# Tuning a minibinder against a DUF7793 protein

The starting design is an 88-residue minibinder whose three helices gather around one helix of its target, a DUF7793 domain-containing protein from Bacteroidota. Every structure here is a prediction, and every verdict on binding is drawn from those predictions, with nothing measured.

Target (possibly one domain of the protein): MRSLELKACHIDLLEGDIAHVHFRDGHLVTPEEVHLMFEAIAAERGGRKVLLLVSVGEGTTMTGEARTYASSPESNAYVAADAIIVRDFSHNLAANVFVRHNKPTRPIQMFGDKASAVEWLTQHHDLIDPHDAHRVRLHRSYVAADQCSGAGRC

Starting binder: SSDEALFAFMDEAIMKNNPGLSNIKGNPELERIVKAYSKRIDAVMDEADANGDWDDPEKKKEVFARLKPLFQESIDAVKAERERQRQQ

The target helix presents a largely hydrophobic stretch of F89, L93, A94, V97 and F98, followed by R100 and H101. Binder helix 1 lays F9, M10 and I14 against it. Helix 2 adds V34, I41 and M45, with D46 and D49 forming salt bridges to target R100, while helix 3 brings in F64, L67 and F71.

Each round mutates the template, the best design so far, and is judged against it. Residues below belong to the binder unless labelled as the target's.

## Round 1

F64→Y + R66→K changes helix 3, where F64 rests against target H101 and R66 has no lasting contact.

The pair is predicted to diminish binding. The variant cannot be placed reliably on the target, and nothing in the contacts explains why such conservative mutations fare this way.

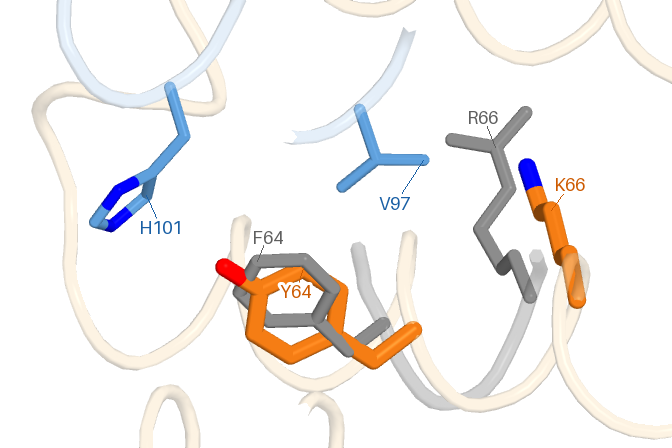
F64→Y + R66→K near target V97 and H101, with old side chains gray, new ones orange and target residues blue. Only one of the repeated predictions is pictured each time, with dashes for its possible hydrogen bonds; the description keeps to bonds found in a majority of the models.

## Round 2

M15→K + F64→Y alters the methionine touching target T61, along with the ring beside target H101.

This variant underperforms in silico, and its placement is uncertain. Lysine may bring a charge to a spot that suits a neutral side chain, but its effect cannot be separated from the tyrosine's.

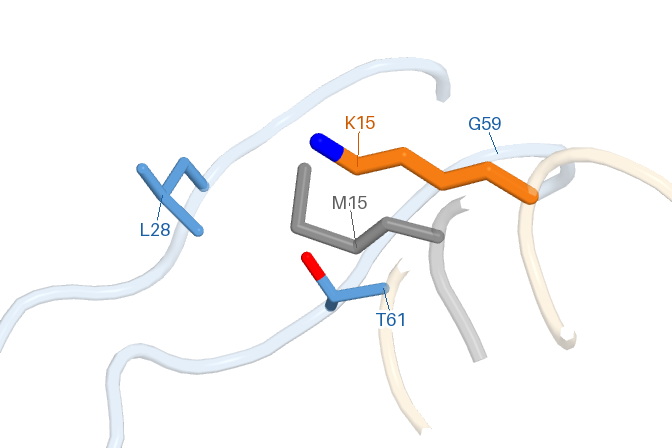
M15→K with target L28, G59 and T61.

## Round 3

In M15→F + M45→I, the first methionine contacts target T61, and the second, on helix 2, spans target V97 and R100.

Predicted binding diminishes sharply, and no dependable binding mode emerges. Methionine is flexible and unbranched, so a rigid ring or a branched isoleucine may fit these spaces poorly despite being hydrophobic.

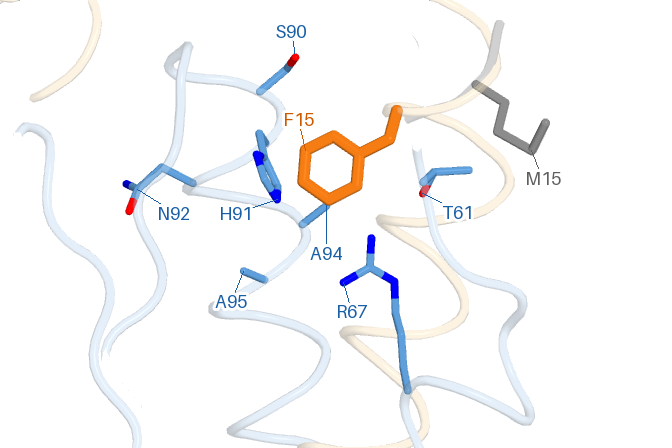
M15→F near target T61, R67 and A94.

## Round 4

I14→V + L21→M swaps two helix 1 side chains, which lie against target A94 and D88 respectively.

The variant performs about as well as the template in silico and is not kept. V14 now meets target S90 and M21 meets target F89, apparently an even trade of contacts.

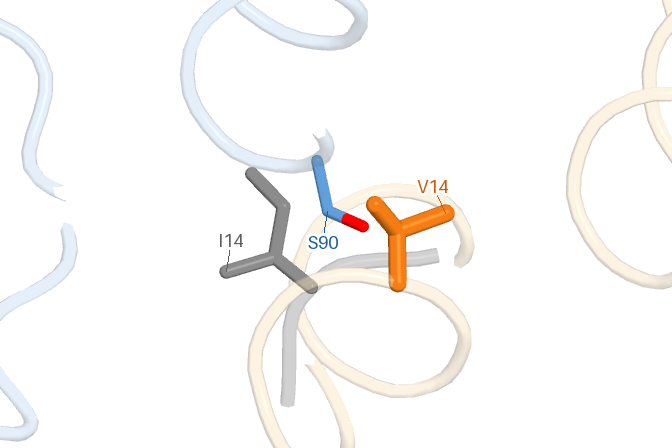
I14→V beside target S90.

## Round 5

F7→L + F9→R replaces two rings on helix 1. F7 sits against target G64, and F9 against target V97.

The result underperforms badly in silico, with no trustworthy docked structure. Losing aromatic surface could be responsible, as could placing a charge near the target's valine.

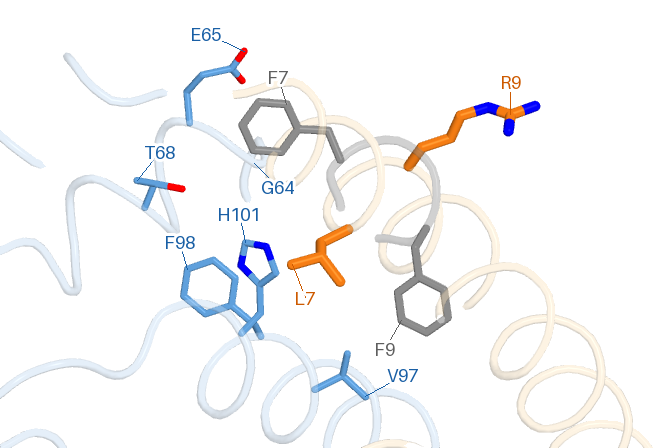
F7→L + F9→R near target G64, V97, F98 and H101.

## Round 6

N18→L + S38→W makes two polar positions hydrophobic. N18 only grazes target D88, and S38 is just within reach of target L93.

These mutations are predicted to diminish binding greatly, and the binder's position becomes unclear. Tryptophan may be too large for the serine's space, while leucine offers the target's aspartate no polar partner.

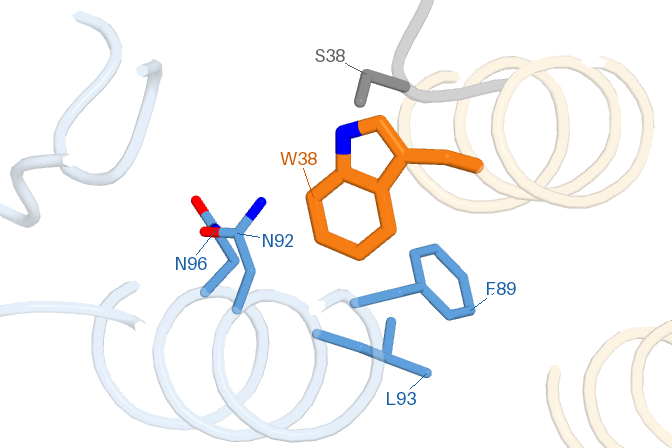
S38→W with target F89, N92, L93 and N96.

## Round 7

F7→L + F9→I + I24→V changes the rings touching target G64 and V97, plus a loop residue that brushes target F89.

The trio underperforms by a wide margin in silico and yields no credible complex. Position 9 stays hydrophobic this time, so charge alone seems an incomplete account of round 5. Both variants lose the two rings.

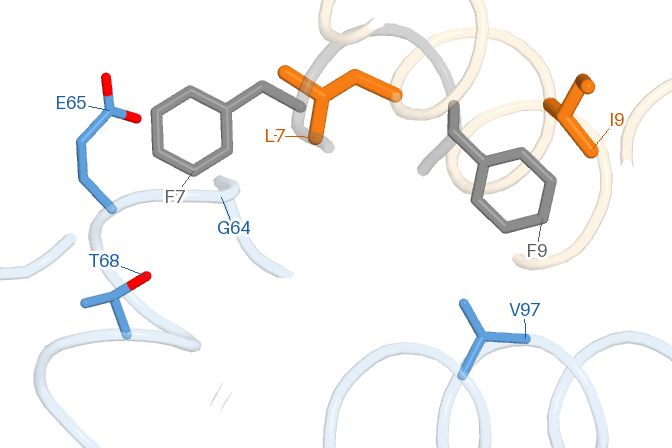
F7→L + F9→I near target G64, E65, T68 and V97.

## Round 8

F9→E + F64→Y + E73→Q alters the contacts with target V97 and H101, respectively, and a glutamate with no regular target partner.

Binding is predicted to diminish steeply, and the arrangement on the target is unresolved. An acid may be unwelcome while position 9 faces the target's valine, though it is not tested alone.

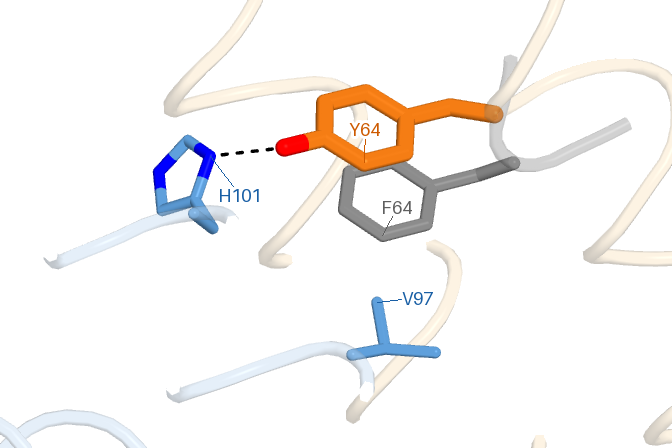
F64→Y alongside target V97 and H101.

## Round 9

M10→F + N18→R returns to helix 1. M10 nestles among target R67, A94 and F98, while N18 hardly reaches target D88.

The pair is predicted to boost binding and becomes the template. F10 keeps the methionine's partners, and R18 lightly touches target S90. Elsewhere, K25 gains a hydrogen bond to the backbone of target G112, and L67 leaves target V97. The ring may fill its hydrophobic site better, but the credit belongs to both mutations together.

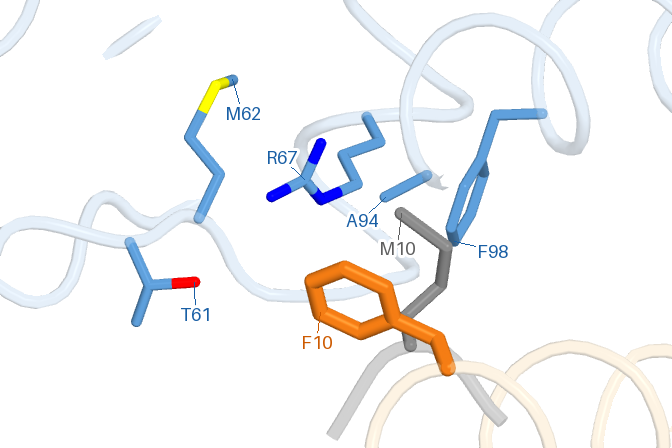
M10→F among target R67, A94 and F98.

## Round 10

S1→N + E12→R + F64→Y combines two positions lacking steady target contacts with F64, which in this template only skims target V97.

This combination outperforms in silico and is carried forward. Y64 presses against target V97 and hydrogen-bonds to target H101, while N1 and R12 stay off the interface. The binder shifts: F7 leaves target G64 for target V97 and H101, F10 reaches target V97, and L6 loses contacts.

Tyrosine can supply both a ring and a hydroxyl here. Yet it also appears in three losing variants, so any benefit probably depends on the surrounding sequence.

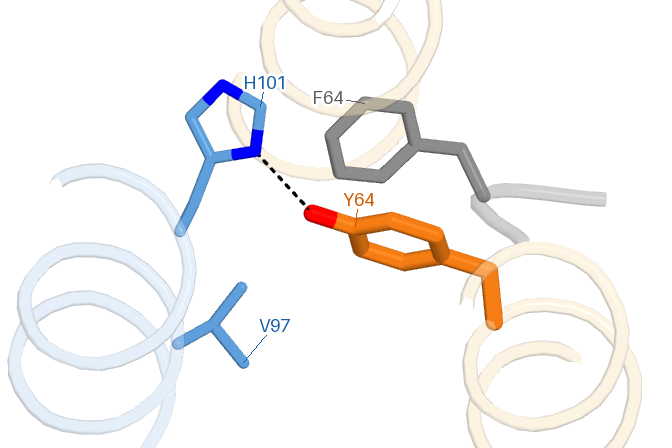
F64→Y next to target V97 and H101.

## Round 11

In F7→N + V34→L + Y64→P, F7 covers target V97, F98 and H101, and V34 touches target F89. Y64 holds its contacts with target V97 and H101.

The variant underperforms severely in silico. The binder moves, N7 scarcely meets target F98, and P64 has no stable partner, although L34 adds target L93. Removing two rings from one patch is the likely cost, and proline may also disturb helix 3.

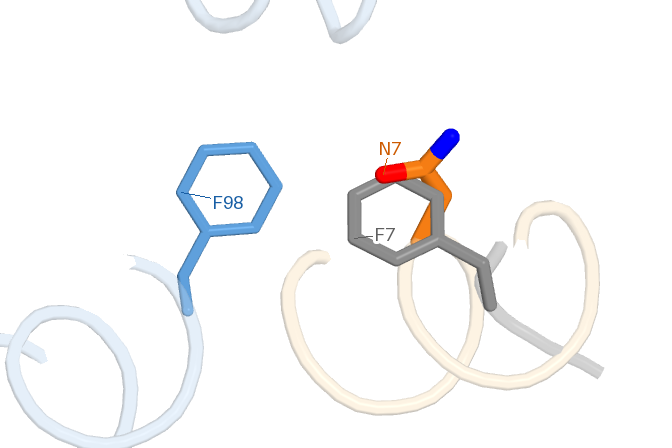
F7→N near target F98.

## Round 12

F7→M + K60→M replaces the ring on target V97, F98 and H101, and a lysine in marginal contact with target H101.

A large drop in binding is predicted. M60 does settle against target H101, but M7 touches only target G64 and F98, and the shifted binder loses the salt bridge from D11 to target R67. Hydrophobicity alone seems insufficient at position 7, where a broad ring may help set the binder's orientation.

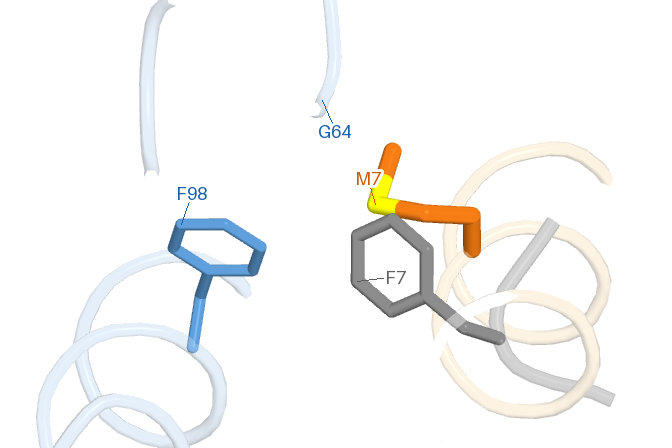
F7→M with target G64 and F98.

## Round 13

A13→L + I24→V changes a helix 1 residue and a loop residue, neither in steady contact with the target.

Together they are predicted to boost binding, giving a new template. Neither new side chain joins the interface, but F10 gains target L93 and S22 gains target D88. The effect is presumably indirect, perhaps through the binder's own packing.

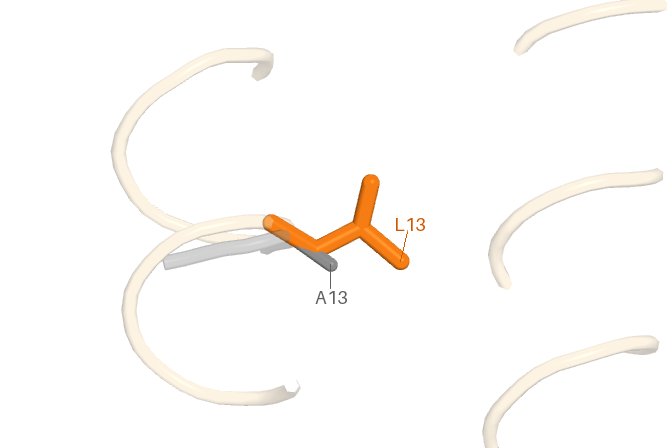
A13→L, with no target residue close enough to draw.

## Round 14

F9→E + R40→K + I75→V mutates one position per helix. In the current template, none consistently touches the target.

Predicted binding is essentially unchanged, and the template stays. The new residues also remain clear of the target, while S22 loses target D88 and Y64 loses its hydrogen bond. Unlike in round 8, E9 is tolerated, plausibly because position 9 has left the interface.

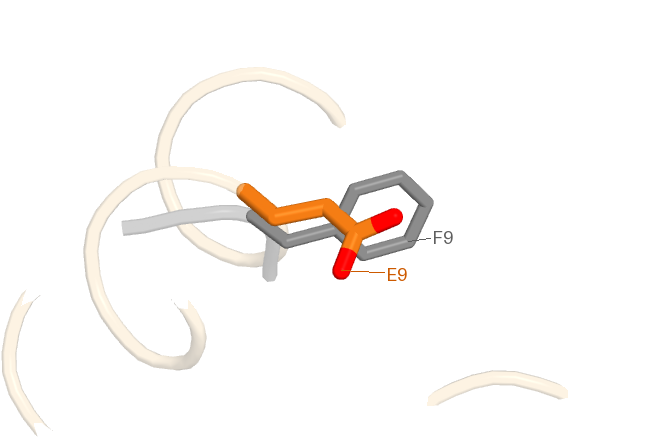
F9→E, with no target residue near enough to show.

## Round 15

In I14→V + D42→S + Y64→M, I14 lies across target S90, L93 and A94, and D42 just reaches target N92. Y64 touches target V97 and hydrogen-bonds to target H101.

In silico, this variant greatly underperforms. V14 retains its partners, S42 has none, and M64 keeps only target V97, with K60 now bonding to target H101. Round 4 tolerates V14 and round 14 tolerates losing the tyrosine's bond, so suspicion falls on the missing ring or on S42.

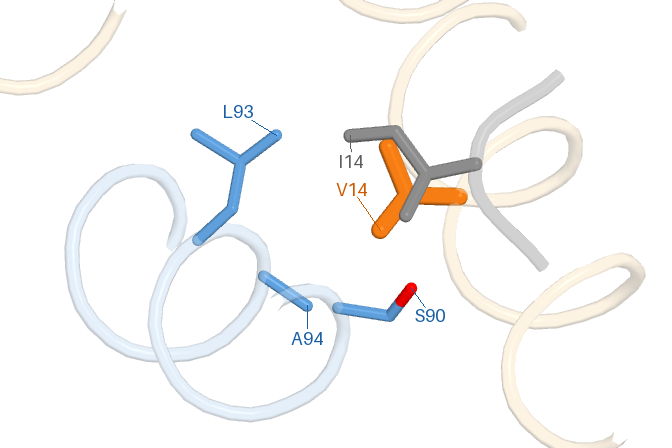
I14→V against target S90, L93 and A94.

## Round 16

D11→E + S38→Y + D55→I alters three contacts. D11 forms a salt bridge with target R67, S38 sits against target F89, and D55 pairs with target K103.

The set is predicted to diminish binding substantially, with no convincing placement of the binder. Isoleucine cannot form a salt bridge, and glutamate changes the reach of the other acid. As in round 6, a large ring at position 38 may crowd the interface.

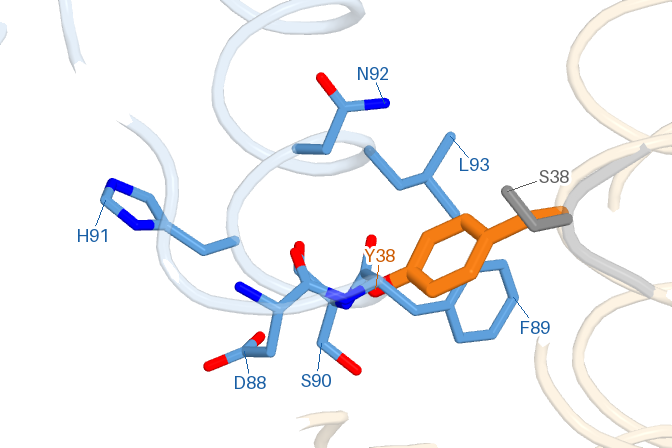
S38→Y near target F89, N92 and L93.

## Round 17

D42→E + M45→W enlarges two helix 2 residues. D42 grazes target N92, and M45 extends over target N96, V97 and R100.

This pair underperforms heavily in silico. E42 remains marginal, while W45 keeps the methionine's partners and adds target L93, so lost contacts do not explain the result. Taken with round 3, it suggests that position 45 suits a slender, flexible chain.

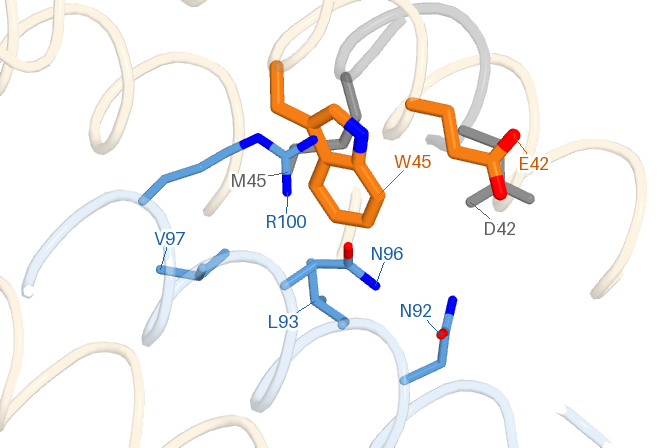
M45→W + D42→E with target N92, L93, N96, V97 and R100.

## Round 18

E4→H + R18→A + D49→E changes three charged residues. E4 hydrogen-bonds to target H101, and D49 lies against target R100 in a salt bridge. R18 by now touches target D88, S90 and H91, with a salt bridge to that aspartate and a hydrogen bond to the backbone of target T60.

Binding is predicted to diminish markedly. A18 loses all those contacts, H4 turns to target G64 and E65, and E49 keeps only the salt bridge. The binder shifts, taking F10 and I14 off target L93. Losing the arginine's network is a plausible cause, though it is not isolated.

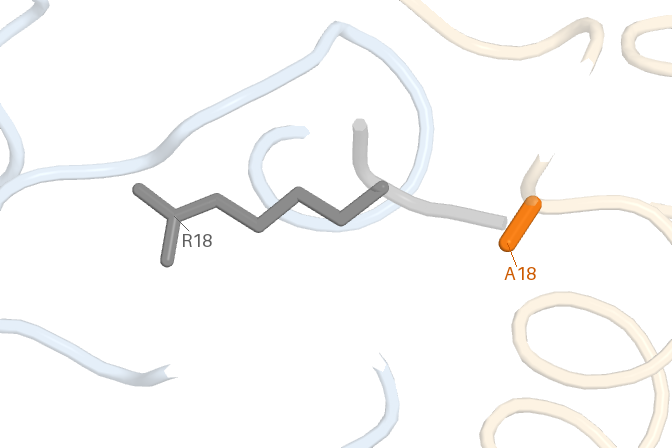
R18→A, with no target residue close enough to appear.

## What the target wants

The best design is the round 13 template, carrying S1→N + M10→F + E12→R + A13→L + N18→R + I24→V + F64→Y. It far outperforms the start in silico, and its interface is predicted with confidence.

Final binder: NSDEALFAFFDRLIMKNRPGLSNVKGNPELERIVKAYSKRIDAVMDEADANGDWDDPEKKKEVYARLKPLFQESIDAVKAERERQRQQ

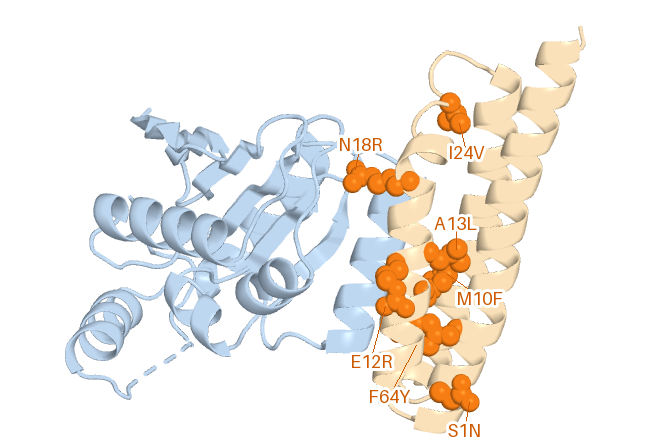
The final complex, with the target pale blue, the binder pale orange and side chains that differ from the start as orange spheres.

The predictions favor hydrophobic cover along the target helix. Aromatic F7, F10 and Y64 surround target V97, with flexible M45 alongside. I14, I41 and F71 cover target L93, while L21, V34 and the small S38 and S74 fit around target F89.

At the edges, they favor complementary charge: R18 for target D88, and the acids D11, D49 and D55 for target R67, R100 and K103. E4 and Y64 offer hydrogen bonds to target H101.

With the caveat that mutations always come in groups, the predictions argue against losing the rings at 7 and 64, adding bulk at 38, making 45 branched or aromatic, and stripping the charge from 18 or 55.